Researcher: Start with H80, a histidine on a loop of the target, excinuclease from Kurthia zopfii (the chain shown may be one domain of it). Around it lie S79 on the same loop, P81, I82 and E85 on a helix, W58, I60, V63 and F65 on strands, and Q61 and D62 on a loop. The binder is a 71-residue helical miniprotein.
Target sequence: MNKRFKITKLDEQQNPTLTLEQCKEYFGTMPDFTYEDAFISKNKEGVTMTIKGDFFMWQIQDVSFPFRFFDGEIYVAVSHPIIMEKVQEIAGDLQAEFIEG
Starting binder: SMTREEIRRRIRRASRRAGDPLPPEEVEALVDFAMSSEQLAEVVEQAVQSDPETTRRALRRLLRMILRAAQ

Predicted starting complex, target first:
Amino acid sequence: MNKRFKITKLDEQQNPTLTLEQCKEYFGTMPDFTYEDAFISKNKEGVTMTIKGDFFMWQIQDVSFPFRFFDGEIYVAVSHPIIMEKVQEIAGDLQAEFIEG
Amino acid sequence: SMTREEIRRRIRRASRRAGDPLPPEEVEALVDFAMSSEQLAEVVEQAVQSDPETTRRALRRLLRMILRAAQ
């Protein structure tokens, strides 16, 4: 079960308001996250791809899970309840909402 | 990627080597965790390939996280 969630904080006009600076400040206080400006992934054919972007990598025992900031929102793939628990923690700390999609 | 049966076997073997044999329900929770994604499988693979004390700590930490998230 692999669902995509986003963490968002909308103003009255439904515009996302999180900024990269706010995210860097927040995640910078958390010892289990690191910021990366690129992410390495493999496509279905096994080809390695480097994706430039703003990634807050959550570390579980030296394995990283990307939380990607893009256009005022944070995106994450949720494959297990432990990831969902982290999403809820982050959303609470940022006074934001989490939405599937 | 490993099959469910291979992951189960490796977890059991590693926990016994660590002097901390896990009951079947805890083994299955770790198997389910490892089958959830390739990244979570990698977490378990790294844990079972470590020295016995590191393995024991890593598997117990994962179990605590899994059980807490199930509440």
How does the starting binder meet this site?

Modeller: Three of its helices do the work. On helix 2, F33 and S36 lie against the target's H80. On helix 3, L40 reaches F65 and H80, while V43 nestles among I60, V63 and F65. On helix 4, A69 sits by P81 and I82, and R68 forms a salt bridge with E85. Structures and binding outcomes alike are computer estimates; nothing here has been measured.

Researcher: The first step is L40H. The binder's L40, on helix 3, packs against the target's F65 and H80. Is the variant expected to keep, gain or lose binding?

Modeller: It is predicted to lose binding, by a large margin, so the starting design remains the current lead. The model finds no placement it trusts for H40, so its contacts can't be read. A likely reason is that histidine is more polar than leucine and suits the greasy face of F65 less well.

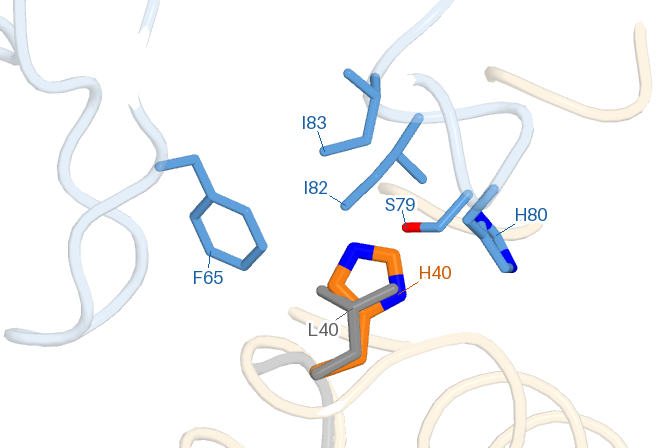
Close-up of L40H, laid onto the earlier design's pose, with the old side chain gray, the new one orange and the target's F65, S79, H80, I82 and I83 blue. Only one of the repeated predictions is pictured each time, with dashes for its possible hydrogen bonds; the description keeps to bonds found in a majority of the models.

Researcher: Next, F33W on helix 2. The binder's F33 rests on the target's H80 and I82. Suppose the larger tryptophan were present. Would this become a poorer binder?

Modeller: Yes, a much poorer one by prediction, and the current lead stays. Again the modelled pose is too uncertain to say what W33 touches. Tryptophan is also aromatic but bulkier, so there may be too little room for it.

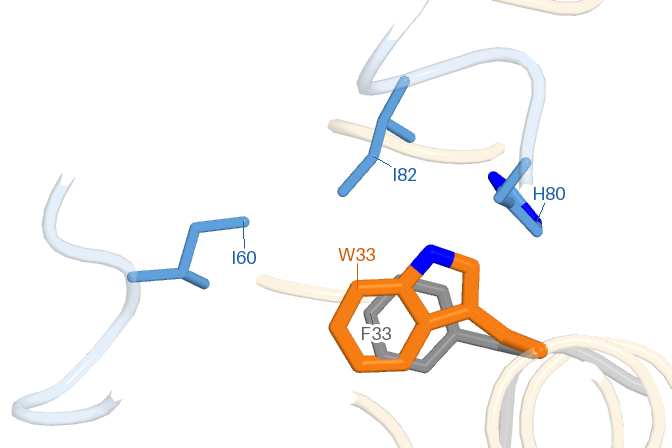
Close-up of F33W, laid onto the earlier design's pose, with the target's I60, H80 and I82.

Researcher: Now E42Q. The binder's E42, on helix 3, lies against the target's V63. In which direction does this mutation shift affinity?

Modeller: Upward: affinity is predicted to rise, and E42Q becomes the current lead. Q42 still packs on V63, and the side chain of the binder's S36 gains a hydrogen bond to the backbone of the target's S79. Glutamine is about the same size as glutamate but uncharged, which probably costs less beside a greasy valine.

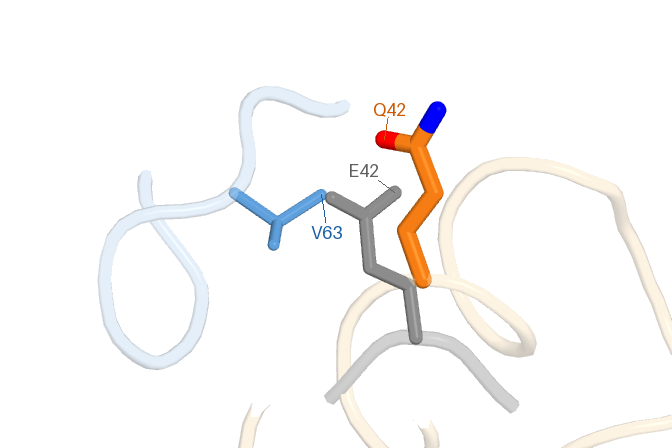
Close-up of E42Q beside the target's V63.

Researcher: On helix 4, the binder's I66 packs on the target's H80. Quick one: does I66L make the binder bind better?

Modeller: No, it is predicted to bind far worse, and the E42Q design stays in the lead. L66 only grazes H80 and I82. Elsewhere, the binder's V43 picks up contact with Q61, but S36 loses its hydrogen bond to S79. Isoleucine and leucine match in size and greasiness, so simple chemistry doesn't explain so large a drop; a difference in shape is only a guess.

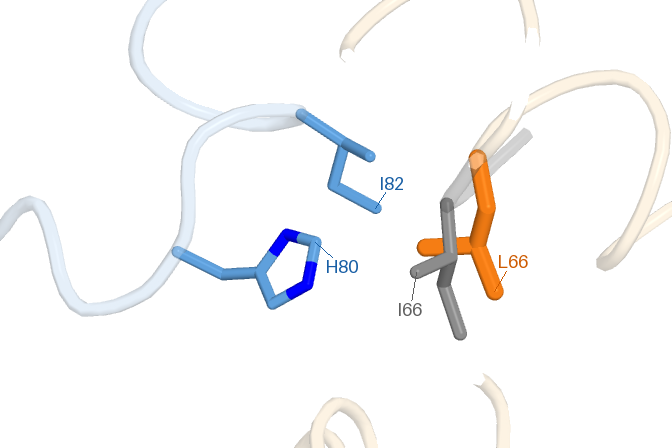
Close-up of I66L near the target's H80 and I82.

Researcher: Back to helix 2 for F33L. The binder's F33 still packs on the target's H80 and I82. Should I expect binding to hold, improve or fall?

Modeller: A large gain is predicted, and F33L joins E42Q in the current lead. L33 covers the same two residues, H80 and I82. Around it, the binder's V43 gains contact with Q61 and F65, and R68 packs on E85. There are losses too: S36 drops its hydrogen bond to S79, L62 lets go of Q61, and I66 moves off H80. Leucine keeps the greasy contact with less bulk, which may fit better, though the mixed contacts don't account for the size of the gain.

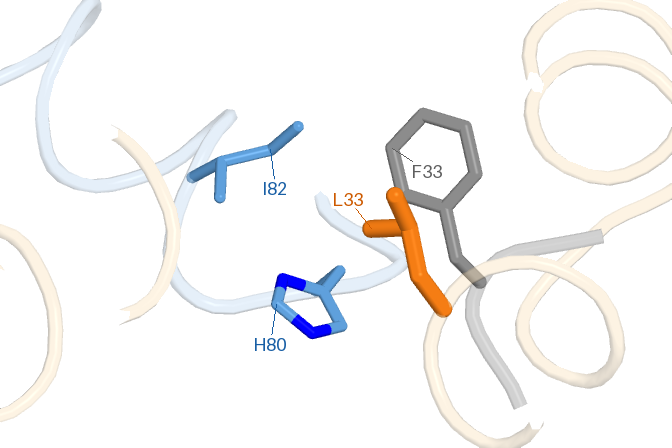
Close-up of F33L against the target's H80 and I82.

Researcher: Then A69G. The binder's A69, on helix 4, packs on the target's P81 and I82. With glycine there, would the binder be poorer?

Modeller: Yes, much poorer according to the prediction, so the lead is unchanged. G69 has only marginal contact with P81 and E85. Glycine has no side chain to offer, and even alanine's small methyl group probably matters against P81 and I82.

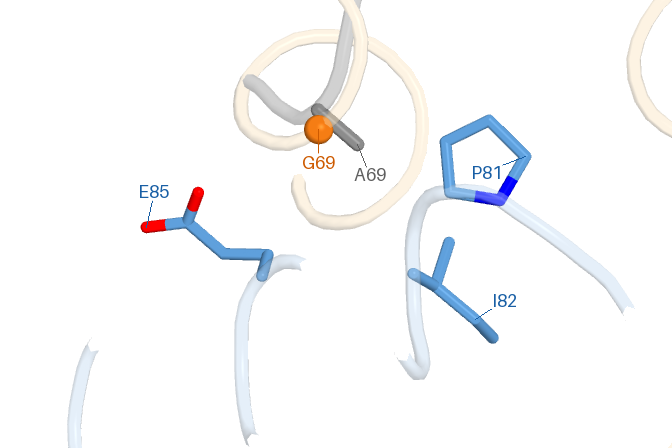
Close-up of A69G near the target's P81, I82 and E85.

Researcher: A58I, also on helix 4. The binder's A58 makes only slight contact with the target's Q61. Which way does affinity go?

Modeller: Downward, and steeply, by prediction; the current lead keeps A58. I58 does pack on Q61, so local contact grows. But the binder's Q42 comes away from V63, and V43 from Q61. A greasy side chain is probably a poor partner for a polar glutamine.

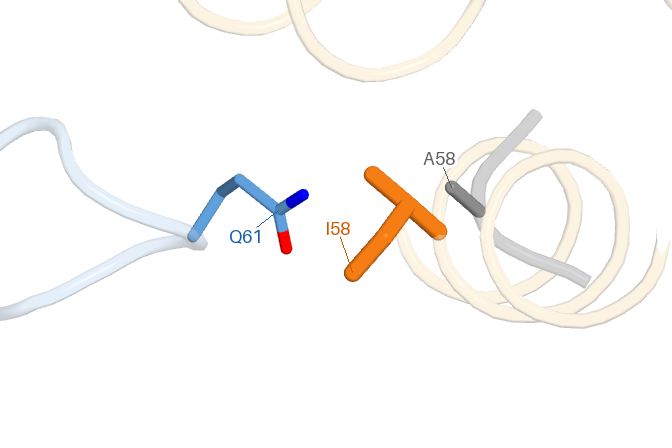
Close-up of A58I beside the target's Q61.

Researcher: Position 40 again, with L40E. The binder's L40 packs on the target's F65 and H80. Does a glutamate there help binding?

Modeller: No, binding is predicted to be far worse, and the lead stands. The modelled complex is too unsure to assign contacts to E40. A negative charge probably sits badly against the greasy ring of F65.

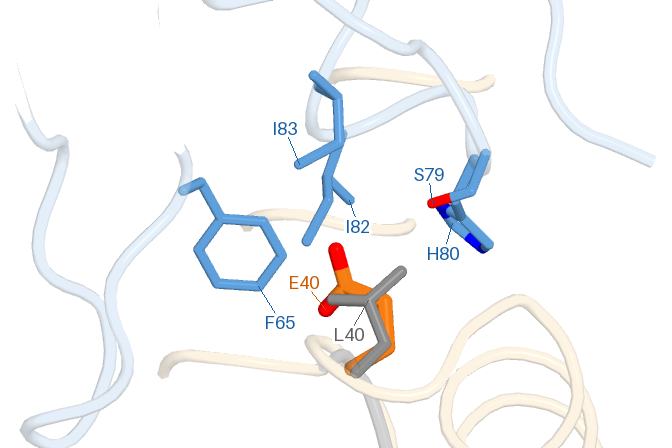
Close-up of L40E, laid onto the earlier design's pose, with the target's F65, S79, H80, I82 and I83.

Researcher: L33I swaps one greasy side chain for another of the same size. The binder's L33 packs on the target's H80 and I82. Is binding likely to be kept, gained or lost?

Modeller: Lost, and heavily, in the model's estimate, so L33 stays in the current lead. I33 still packs on both H80 and I82, so the contacts don't explain the result. Isoleucine branches closer to the backbone than leucine does, and that shape may suit this spot less.

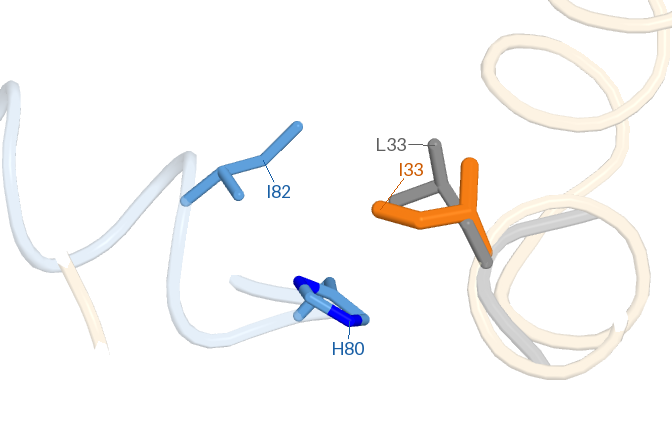
Close-up of L33I against the target's H80 and I82.

Researcher: Try A58R. The binder's A58 just brushes the target's Q61. Suppose a long, positively charged side chain took its place: a poorer binder?

Modeller: No, a better one is predicted, and A58R is carried forward with E42Q and F33L. R58 packs on Q61. On helix 3, the binder's Q39 now reaches V63, the backbone of V43 hydrogen-bonds to Q61, and Q46 hydrogen-bonds to Q61 as well. Arginine is long enough to cover Q61 and polar enough to suit it, which is the likely reason.

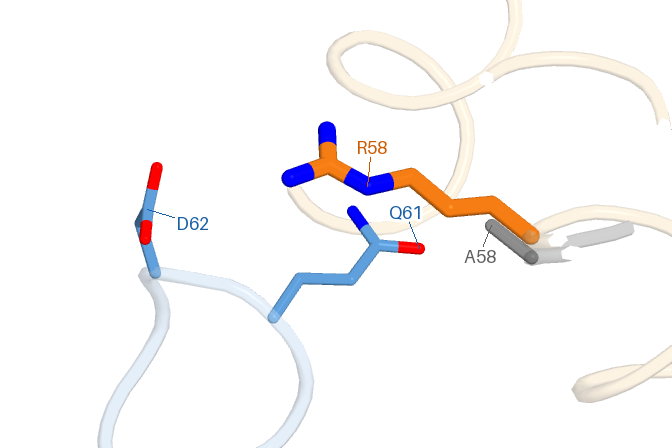
Close-up of A58R near the target's Q61 and D62.

Researcher: Next is Q46A. The side chain of the binder's Q46, on helix 3, hydrogen-bonds to the target's Q61 and to the backbone of D62. Predict the shift in affinity.

Modeller: Downward: affinity is expected to drop, and the current lead keeps Q46. A46 has no steady contact with the target. The binder's R58 gains a salt bridge with D62 and a backbone hydrogen bond to Q61, while V43 loses its own backbone bond to Q61. Alanine cannot replace the glutamine's side-chain hydrogen bonds, and the new salt bridge apparently doesn't make up for them.

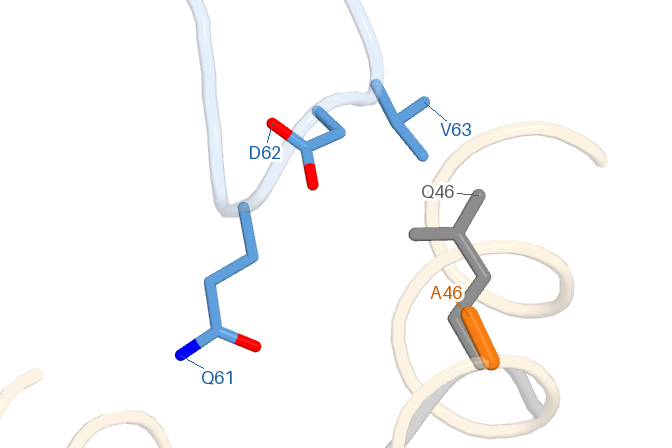
Close-up of Q46A near the target's Q61, D62 and V63.

Researcher: V43F, then. The binder's V43, on helix 3, packs on the target's I60, V63 and F65, and its backbone hydrogen-bonds to Q61. Does a larger greasy side chain make it bind better?

Modeller: No, the prediction is much worse binding, and the lead holds. The model can't place this variant reliably enough to list contacts for F43. Phenylalanine is considerably larger than valine and is probably too big for this spot.

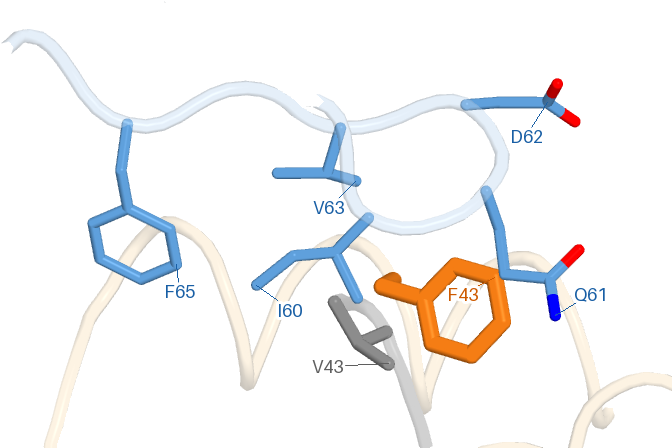
Close-up of V43F with the target's I60, Q61, D62, V63 and F65.

Researcher: L67R is on helix 4, where the binder's L67 has no steady contact with the target. Would binding be kept, gained or lost?

Modeller: Kept: predicted binding is about the same, so the current lead is not replaced. R67 has no steady contact with the target either, which probably explains why so large a change in chemistry matters so little.

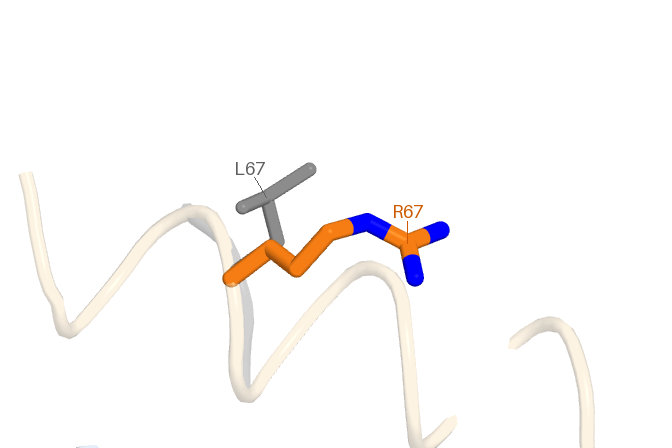
Close-up of L67R, with no target residue close enough to be drawn.

Researcher: Return to position 46 with Q46Y. The binder's Q46 holds the target's Q61 and the backbone of D62 by hydrogen bonds. If tyrosine replaced it, would binding be poorer?

Modeller: No, about as good as before, by prediction; with no gain, the lead keeps Q46. Y46 packs on D62 and V63 instead. The binder's R58 again forms a salt bridge with D62 and a backbone hydrogen bond to Q61, and L62 packs on Q61, while V43 loses its backbone bond there. The tyrosine's broad ring probably makes up in packing for the lost hydrogen bonds, as alanine could not.

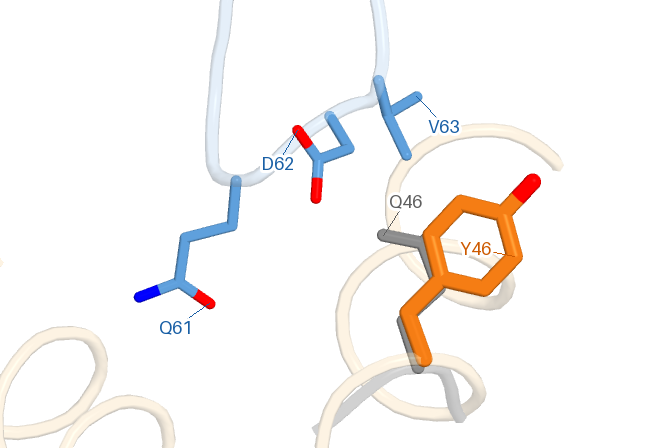
Close-up of Q46Y near the target's Q61, D62 and V63.

Researcher: L62P, on helix 4. The binder's L62 has only light contact with the target's I60 and Q61. Which direction for affinity?

Modeller: Sharply downward, by prediction, and the lead is unchanged. No dependable pose emerges for P62. Proline tends to break or kink helices, so the damage probably comes from disturbing helix 4 rather than from losing a light contact.

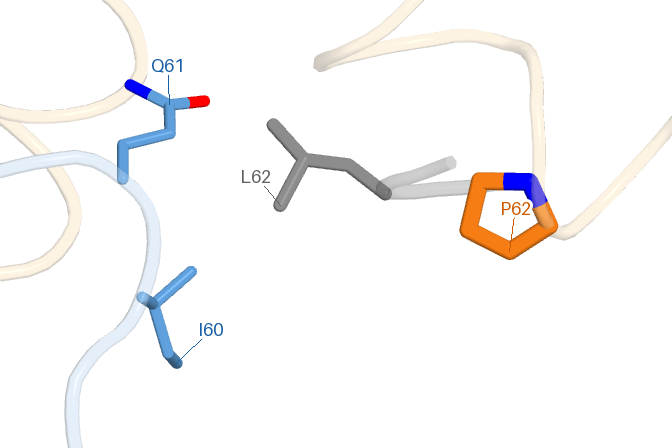
Close-up of L62P, laid onto the earlier design's pose, with the target's I60 and Q61.

Researcher: And L33N? The binder's L33 packs on the target's H80 and I82. Does a polar side chain of similar size bind better?

Modeller: No, far worse binding is predicted, and the current lead keeps L33. The model is not sure enough of N33's position to define its contacts. Asparagine is polar, and probably a poor match for greasy I82.

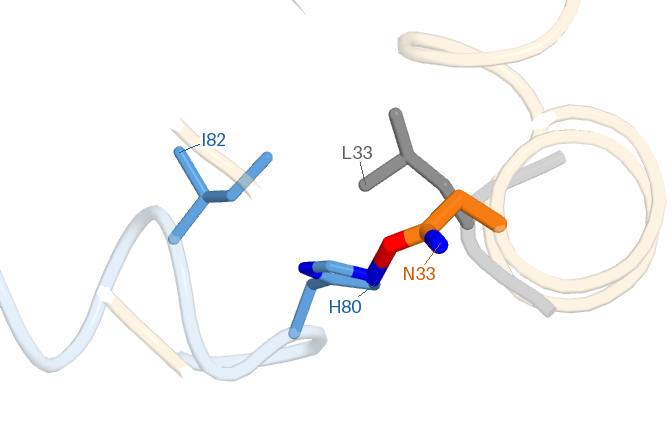
Close-up of L33N near the target's H80 and I82.

Researcher: Which design stands at the end?

Modeller: The one carrying F33L/E42Q/A58R, predicted to bind far better than the starting binder, with a confidently modelled interface.
Final binder: SMTREEIRRRIRRASRRAGDPLPPEEVEALVDLAMSSEQLAQVVEQAVQSDPETTRRRLRRLLRMILRAAQ

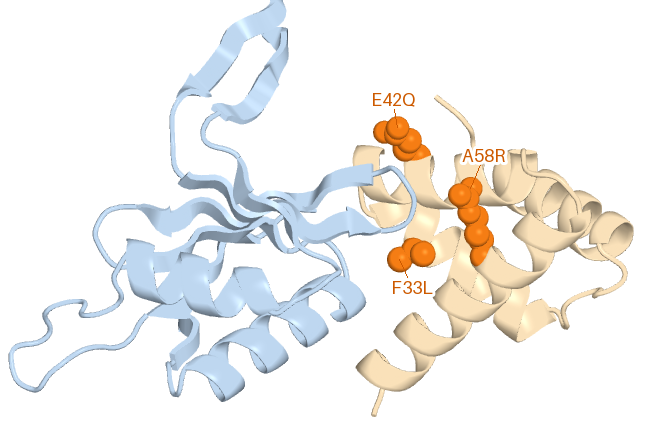
The whole final complex, target pale blue and binder pale orange, with the side chains that differ from the start shown as orange spheres.

Researcher: So what does this target want from a binder?

Modeller: The predictions favor a greasy core with a polar edge. Facing H80 and I82, binder position 33 does best with leucine; phenylalanine is weaker, and tryptophan, isoleucine and asparagine fare much worse. Position 40, against F65 and H80, favors leucine over histidine or glutamate. Position 43 favors compact valine among I60, V63 and F65, not phenylalanine.

Near Q61 and D62, the preference turns polar. Position 58 favors arginine over alanine, and isoleucine is a poor choice. Position 46 wants a side chain that can engage the target, either glutamine or tyrosine, rather than alanine. At position 42, beside V63, uncharged glutamine is favored over glutamate.

On helix 4, keep alanine rather than glycine at 69, by P81 and I82, and avoid proline at 62. Isoleucine is favored over leucine at 66, though the reason is unclear. Position 67 faces no target residue and appears tolerant. M65, by W58, I60 and I82, and R68, paired with E85, are part of the final interface, but no substitution tests them here. More contact alone is no guide: I58 gains some and is still predicted to do badly.